The starting design is an antibody Fv modelled against the Bacteroidales quinol monooxygenase YgiN, with its heavy chain mostly on the target's helices and its light chain along a strand.

Target: MIKIAHITVEPSKLEEYKQILKEEIEASLCLEEGVEVLYAVWDKEHTNRFTILEKYKNQDAYDRHFVSPHLQKYFAQTKDMVLHLEIMDAIPLIDGLRMK

Starting design: VH: QVQLQESGPGLVKPSETLSLTCTVSGFDIRIYFLHWVRQAPGKGLEWLGVIMAGGITFYNTPFTSRLTISVDTSKNQFSLKLSSVTAADTAVYYCARFYLGEFDHWGQGTLVTVSS VL: EIVLTQSPDFQSVTPKEKVTITCRASQSYFSYAHWYQQKPDQSPKLLIKHTSTLESGIPSRFSGSGSGTDFTLTINSLEAEDAATYYCQQGSIFRATFGQGTKLEIK

The two are predicted to dock like this:
Amino acid sequence: MIKIAHITVEPSKLEEYKQILKEEIEASLCLEEGVEVLYAVWDKEHTNRFTILEKYKNQDAYDRHFVSPHLQKYFAQTKDMVLHLEIMDAIPLIDGLRMK
Amino acid sequence: QVQLQESGPGLVKPSETLSLTCTVSGFDIRIYFLHWVRQAPGKGLEWLGVIMAGGITFYNTPFTSRLTISVDTSKNQFSLKLSSVTAADTAVYYCARFYLGEFDHWGQGTLVTVSS
Amino acid sequence: EIVLTQSPDFQSVTPKEKVTITCRASQSYFSYAHWYQQKPDQSPKLLIKHTSTLESGIPSRFSGSGSGTDFTLTINSLEAEDAATYYCQQGSIFRATFGQGTKLEIK
Repeated sequence: MIKIAHITVEPSKLEEYKQILKEEIEASLCLEEGVEVLYAVWDKEHTNRFTILEKYKNQDAYDRHFVSPHLQKYFAQTKDMVLHLEIMDAIPLIDGLRMK
Repeated sequence: QVQLQESGPGLVKPSETLSLTCTVSGFDIRIYFLHWVRQAPGKGLEWLGVIMAGGITFYNTPFTSRLTISVDTSKNQFSLKLSSVTAADTAVYYCARFYLGEFDHWGQGTLVTVSS
Repeated sequence: EIVLTQSPDFQSVTPKEKVTITCRASQSYFSYAHWYQQKPDQSPKLLIKHTSTLESGIPSRFSGSGSGTDFTLTINSLEAEDAATYYCQQGSIFRATFGQGTKLEIK
């Protein structure tokens, strides 16, 4: 199960946001077997625009992730920093989303 | 299958608190974001606020001091409280399910009139 | 803050006409716009999500397009049942904004 997240961050909060997002990603990958990929990048030309490629084992893994304490902490901490968040379902070009 | 239904008093006196409940079924309320939207008679749609799993809320700026949204996951219900109401708060109130940027399911709406 | 401005506010139309409604965002913050139909005494109904994707069960005479700050809803051959108010919307998980609405009436 593949998701793509697009996030736009208030520029004055950008460095604080990066630390919070890093902690959330590390917690999710460490604590949740069903979270397989959280690959976050930001746009070189618009440094406050992030894209996260996300892979979950299945819908149940995604549902558990969404109610996890570390993701809820991320939402609470970033409430006043995130100007835009879009999450899209995605279909991998190569089955299983190969990340060598 | 997916259903949302608003309930509560249709008449509220000025300066009192407007209180509504949305009862939902057919989906897990911890996954979808639950919003309140209102519409004054003859006017457009006005977004009020949202609640997420874990009780995290975000309110439209004009309502920050008066609005409380809460959720009871054991009852599949979420609630709206708007304090210190005036005639300007007379509207049809909707609860709506939000997924990935859009509102895909709406309740039928309930009219609340603020009048002495 | 994003303001969505629709045009026109009101239009009297005849059946089988092509109708175009525009929505302009004050800033290019959101990638997509979404469109809703609201008939009298009914709740809003999602027509088009993600600018151009028709919601399940919506007739193919409805279409959407646009990018940046400019978005369009088109009804290619108007039916009498399409008399309603139409809203554009943009939003994130933390906030949503609606256009002021466009009312279509049948001549």

Numbering is sequential along each chain, and residues without a heavy-chain or light-chain label are the target's. Heavy-chain CDRs H1 and H2 cover Phe66 and Phe75, H3 reaches Lys3 and Ile87, and light-chain L1 and L3 follow the strand from Leu83 to Met88. All structures and outcomes here are computed predictions, not measurements. Each mutant is compared with the parent, the best design so far.

The heavy-chain L100I mutant is predicted to bind about as well as the parent. Isoleucine keeps leucine's packing on Ile87 and adds Tyr62, to no evident benefit, so leucine stays.

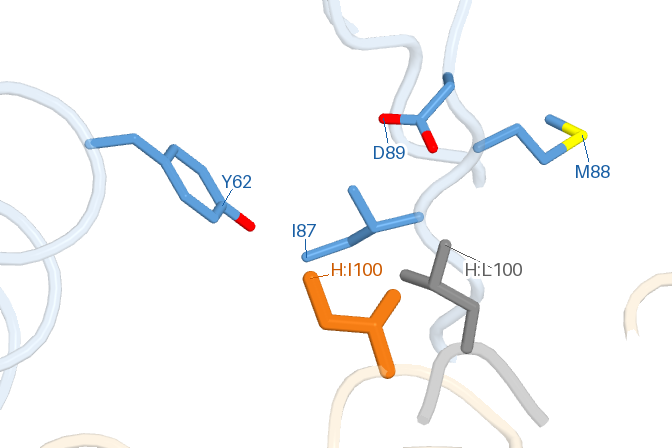
Heavy-chain L100I near Tyr62 and Ile87, with the old side chain gray, the new orange and target residues blue. Throughout, dashed lines are the polar contacts of just the one model drawn; the text goes by what most predictions agree on, which may be fewer bonds.

The next change is heavy-chain A53G, and predicted binding is essentially unchanged. Alanine only grazes Val67 and Gln72, so losing its methyl group probably costs little. The parent stands.

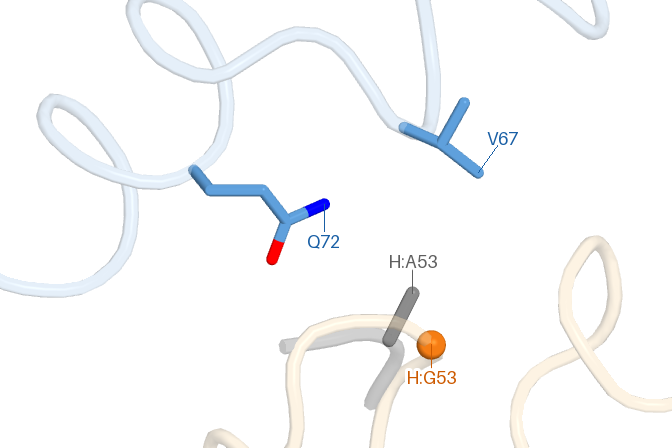
Heavy-chain A53G beside Val67 and Gln72.

Following heavy-chain Y99E, the complex shows impaired predicted binding. Tyrosine hydrogen-bonds to Lys3, and although glutamate could pair with lysine, it may lack the necessary reach or bulk. The mutant cannot be placed reliably, and tyrosine stays.

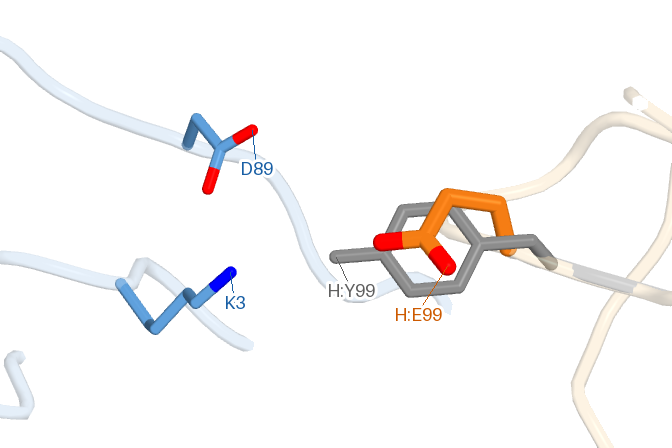
Heavy-chain Y99E with Lys3 and Asp89.

Together, heavy-chain M52L and L100N and light-chain G91A render the Fv a stronger predicted binder. Heavy-chain Asn100 trades packing on Ile87 for a hydrogen bond to Asp89, while heavy-chain Leu52 still rests on Phe75. Light-chain Ala91 brushes Glu86 as well as His84. Elsewhere, light-chain Ile93 gains a backbone hydrogen bond with Leu85, and heavy-chain Ile56 leaves Gln72. The new bonds may explain the gain, but no single change can be credited. All three carry forward.

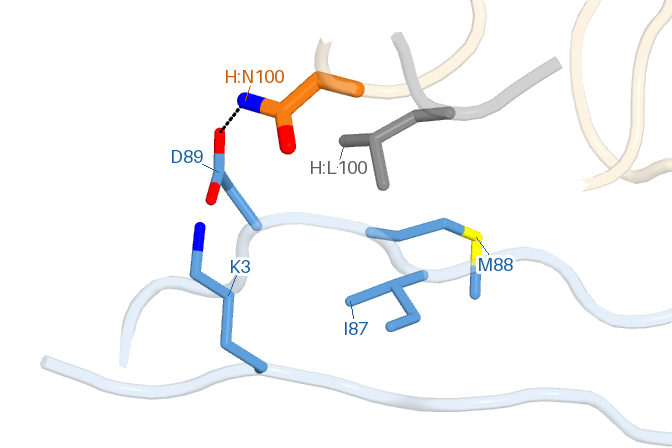
Heavy-chain L100N with Ile87 and Asp89.

Once heavy-chain N100D and light-chain I93V are introduced, predicted binding becomes far weaker. No dependable pose emerges. Aspartate would put a negative charge where asparagine bonds to Asp89, making repulsion plausible, though valine also shortens a side chain lying on Leu85 and Ile87. The pair is dropped.

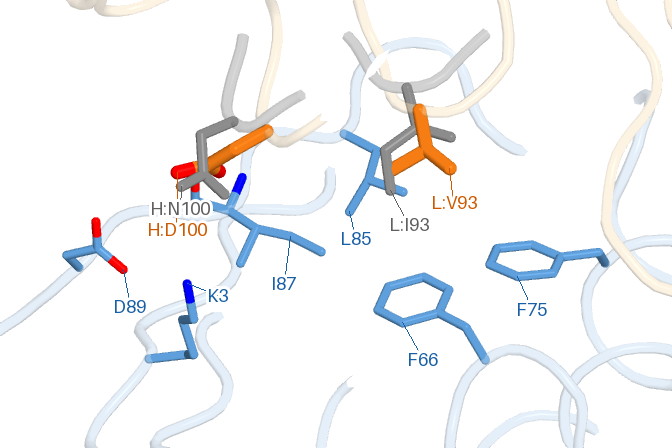
Light-chain I93V and heavy-chain N100D with Leu85, Ile87 and Asp89.

The mutant with heavy-chain G54Y and light-chain Y32V behaves as a severely compromised binder in the prediction. Its placement is uncertain, but tyrosine may crowd the spot where glycine skims Gln72, and valine removes a ring that lies against Met88. Neither is kept.

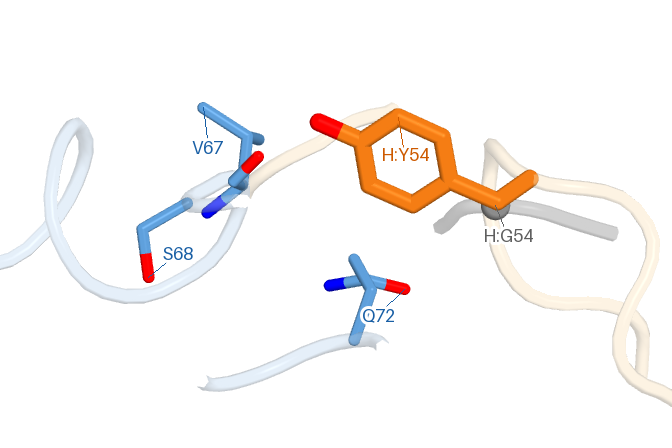
Heavy-chain G54Y laid onto the parent's pose, near Val67, Ser68 and Gln72.

The changes light-chain Y29D and Y32F are made, and the predicted outcome is a steep decline. In the parent, light-chain Tyr29 lies against Thr8 and His84, with a backbone hydrogen bond to the latter, and light-chain Tyr32 meets Met88. Losing the first ring seems more disruptive than losing the second's hydroxyl, but without a trustworthy pose this is conjecture. Both tyrosines stay.

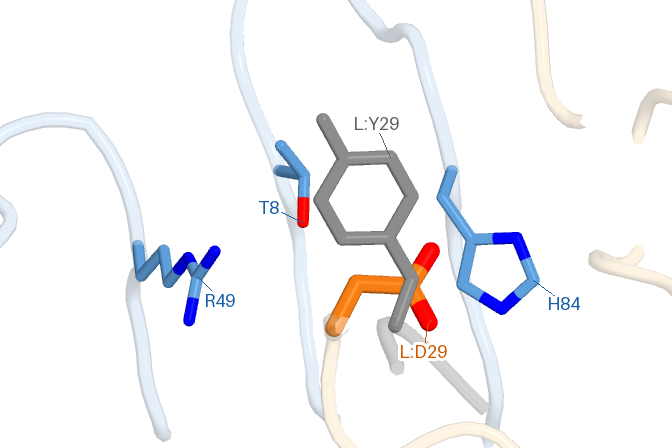
Light-chain Y29D with Thr8, Arg49 and His84.

Following heavy-chain I31L, the modelled complex shows improved binding. Both isomers rest on Asp63, so the local contact does not explain the gain. Heavy-chain Tyr99 acquires a hydrogen bond to Asp89, which suggests a subtle resettling of the interface. This mutant becomes the parent.

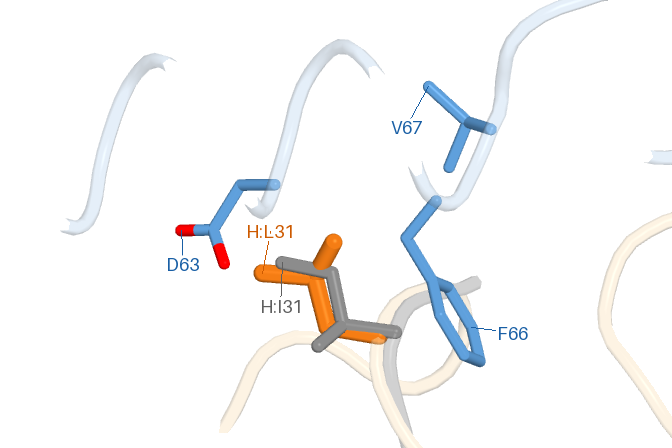
Heavy-chain I31L with Asp63, Phe66 and Val67.

Light-chain F30L and S92E render the Fv far less potent in predicted binding. Both original residues touch His84, and the serine also meets Leu85. The mutant has no reliable pose; a longer, charged glutamate may fit poorly against this strand, near acidic Glu86. The parent is retained.

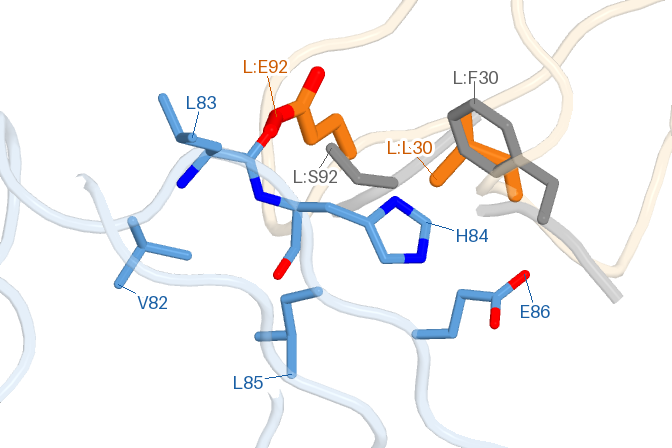
Light-chain S92E and F30L with His84, Leu85 and Glu86.

Once heavy-chain N100L and light-chain S31N are introduced, the Fv is expected to bind much more weakly. Leucine's side chain cannot reproduce the hydrogen bond to Asp89, and asparagine may be too large to copy serine's bonds to Glu86. The new contacts are unresolved, and both changes are discarded.

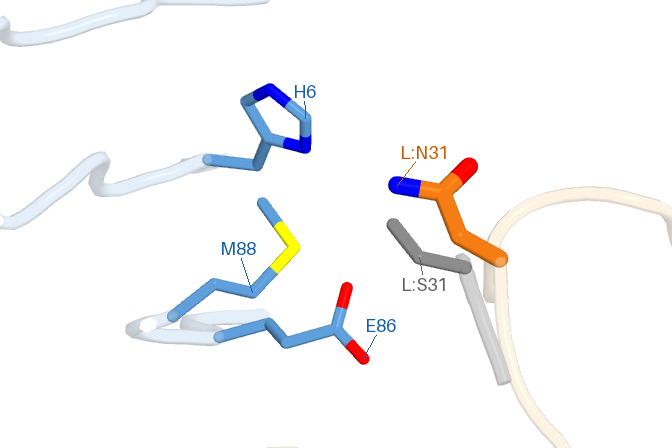
Light-chain S31N laid onto the parent's pose, near His6, Glu86 and Met88.

The heavy-chain I56V mutant is predicted to be a poorer binder. Isoleucine spans Phe75 and Ala76, whereas valine, one carbon smaller, reaches only Ala76. Heavy-chain Phe33 picks up Phe75 and heavy-chain Gly54 bonds to Gln72, but these apparently do not repay the lost hydrophobic contact. Isoleucine stays.

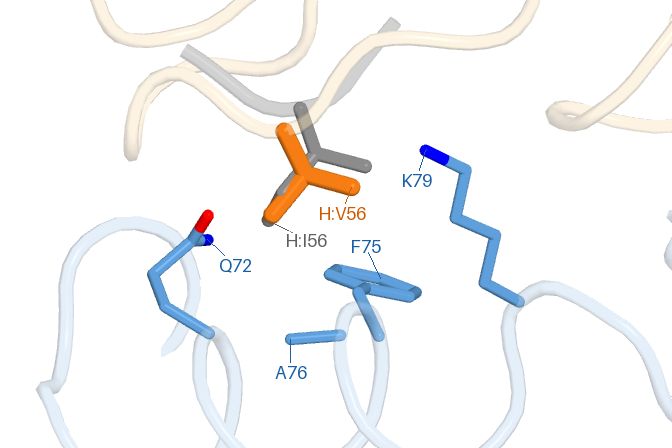
Heavy-chain I56V with Phe75 and Ala76.

Heavy-chain F33L and F58L are combined with light-chain F30R, and predicted binding falls sharply. The rings removed had rested on Phe66, Lys79 and His84, respectively. Losing so much aromatic surface may be responsible, though the mutant cannot be positioned with confidence. None is adopted.

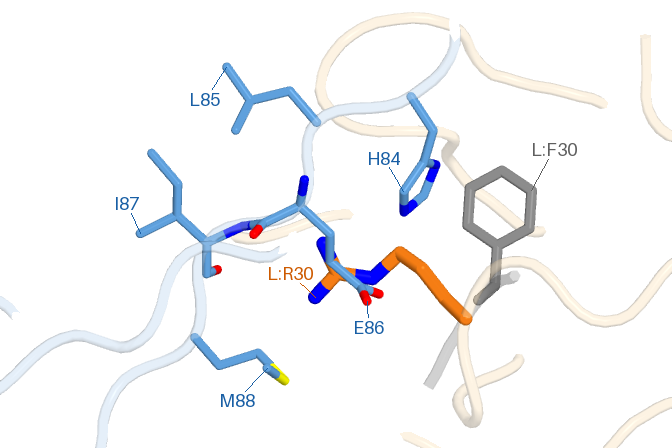
Light-chain F30R laid onto the parent's pose, along His84 to Met88.

Following light-chain Y29H, F30T and S31D, the complex shows greatly impaired computed binding. Two aromatic contacts with His84 are altered, and aspartate replaces the serine bonded to Glu86, where like charges could repel. No firm pose supports that explanation, and the parent stands.

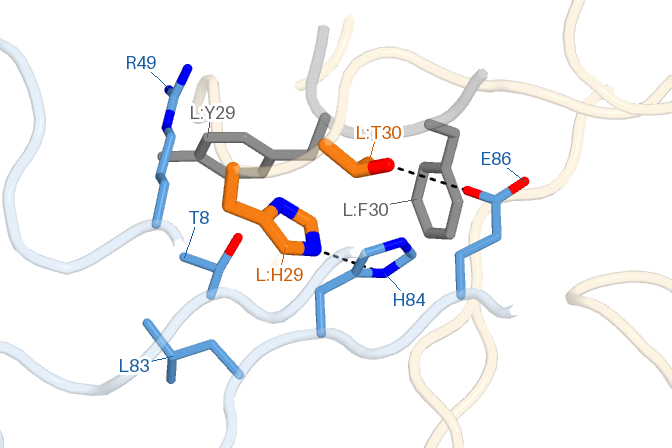
Light-chain Y29H and F30T with Thr8, His84 and Glu86.

Heavy-chain Y32H and F58K render the Fv a more potent predicted binder. Where phenylalanine simply leaned on Lys79, heavy-chain Lys58 hydrogen-bonds to that residue's backbone and forms a salt bridge with Asp80. Histidine, like the tyrosine before it, scarcely reaches Phe66. Heavy-chain packing on Phe66 and Phe75 also grows, while light-chain Ser31 loses its backbone bond to Glu86. The charge pairing is an appealing explanation, but it is not tested alone. Both changes carry forward.

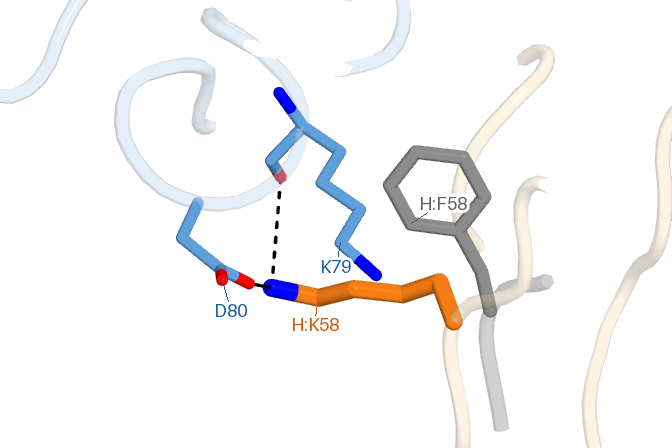
Heavy-chain F58K with Lys79 and Asp80.

Once heavy-chain L31I and light-chain F30H are introduced, modelled binding becomes far weaker. Isoleucine still meets Asp63 and Phe66, but histidine gives up the packing on His84 and only brushes Glu86. The pose shifts, separating heavy-chain Phe33, Leu52 and Tyr99 from the target's Phe75, Phe66 and Asp89, respectively. These wider losses probably matter, and the pair is rejected.

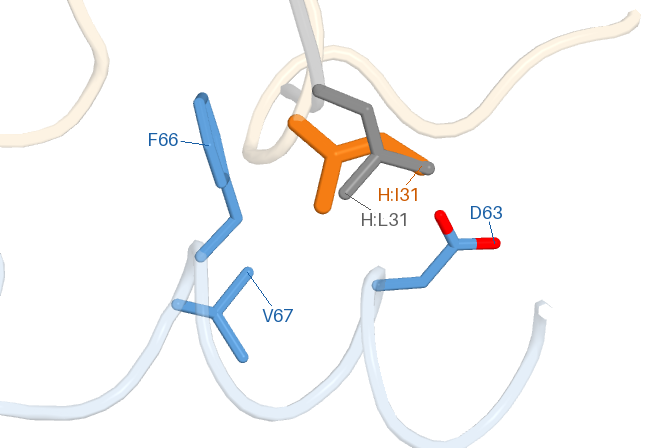
Heavy-chain L31I with Asp63, Phe66 and Val67.

The mutant with light-chain F30S and I93V behaves as an improved binder in the prediction. Serine only skims His84 and Glu86, so the ring on His84 is evidently dispensable here. Valine keeps the backbone bond and packing with Leu85 and exchanges Phe75 for Ile87. Heavy-chain Gly101 gains a backbone bond with Ile87 and light-chain Ser31 regains its own to Glu86, although heavy-chain Asn100 loses touch with Met88. Smaller side chains may let the loops settle against the strand. Both changes are kept, a reminder that light-chain I93V could not be judged from its earlier pairing.

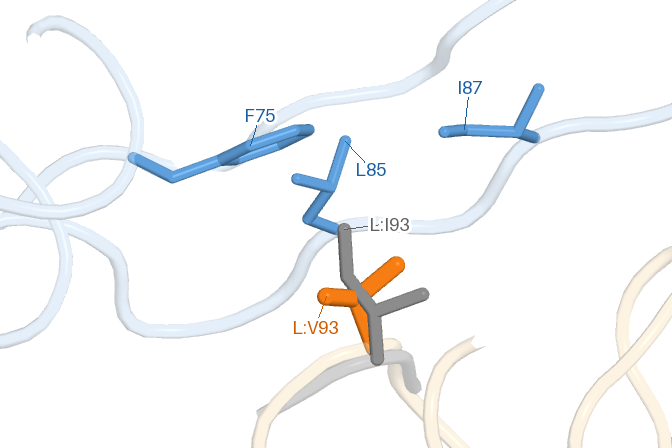
Light-chain I93V with Phe75, Leu85 and Ile87.

This last mutant is the best design overall, with a confidently modelled interface and far better predicted binding than the start. It carries heavy-chain I31L, Y32H, M52L, F58K and L100N, and light-chain F30S, G91A and I93V.

Final design: VH: QVQLQESGPGLVKPSETLSLTCTVSGFDIRLHFLHWVRQAPGKGLEWLGVILAGGITKYNTPFTSRLTISVDTSKNQFSLKLSSVTAADTAVYYCARFYNGEFDHWGQGTLVTVSS VL: EIVLTQSPDFQSVTPKEKVTITCRASQSYSSYAHWYQQKPDQSPKLLIKHTSTLESGIPSRFSGSGSGTDFTLTINSLEAEDAATYYCQQASVFRATFGQGTKLEIK

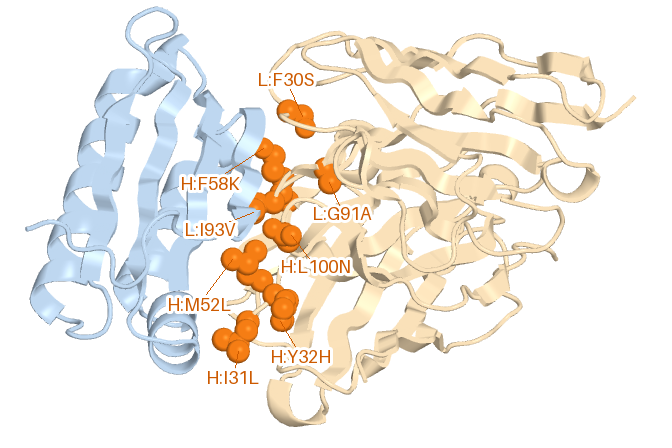
The final complex, with the target pale blue, the binder pale orange and side chains that differ from the start as orange spheres.

On the target's helices, the predictions favor hydrophobic cover for Phe66 and Phe75, supplied by heavy-chain Leu31, Phe33, Leu52 and Ile56. For Asp80 they favor the positive charge of heavy-chain Lys58, and for Asp89 and Glu86 neutral hydrogen-bond donors: heavy-chain Tyr99 and Asn100 at the former, light-chain Ser31 at the latter. Along the strand, they favor the rings of light-chain Tyr29 and Tyr32 against the target's His84 and Met88, with compact light-chain Ser92 and Val93 and heavy-chain Gly101 bonding to the target's backbone.

The predictions disfavor shortening heavy-chain Ile56 and placing acidic side chains along the strand. Every mutant that adds an acid fares worse, although only heavy-chain Y99E tests one alone. Light-chain position 30 calls for care: serine appears in the best design, while leucine, arginine, threonine and histidine appear only in combinations predicted to bind far worse.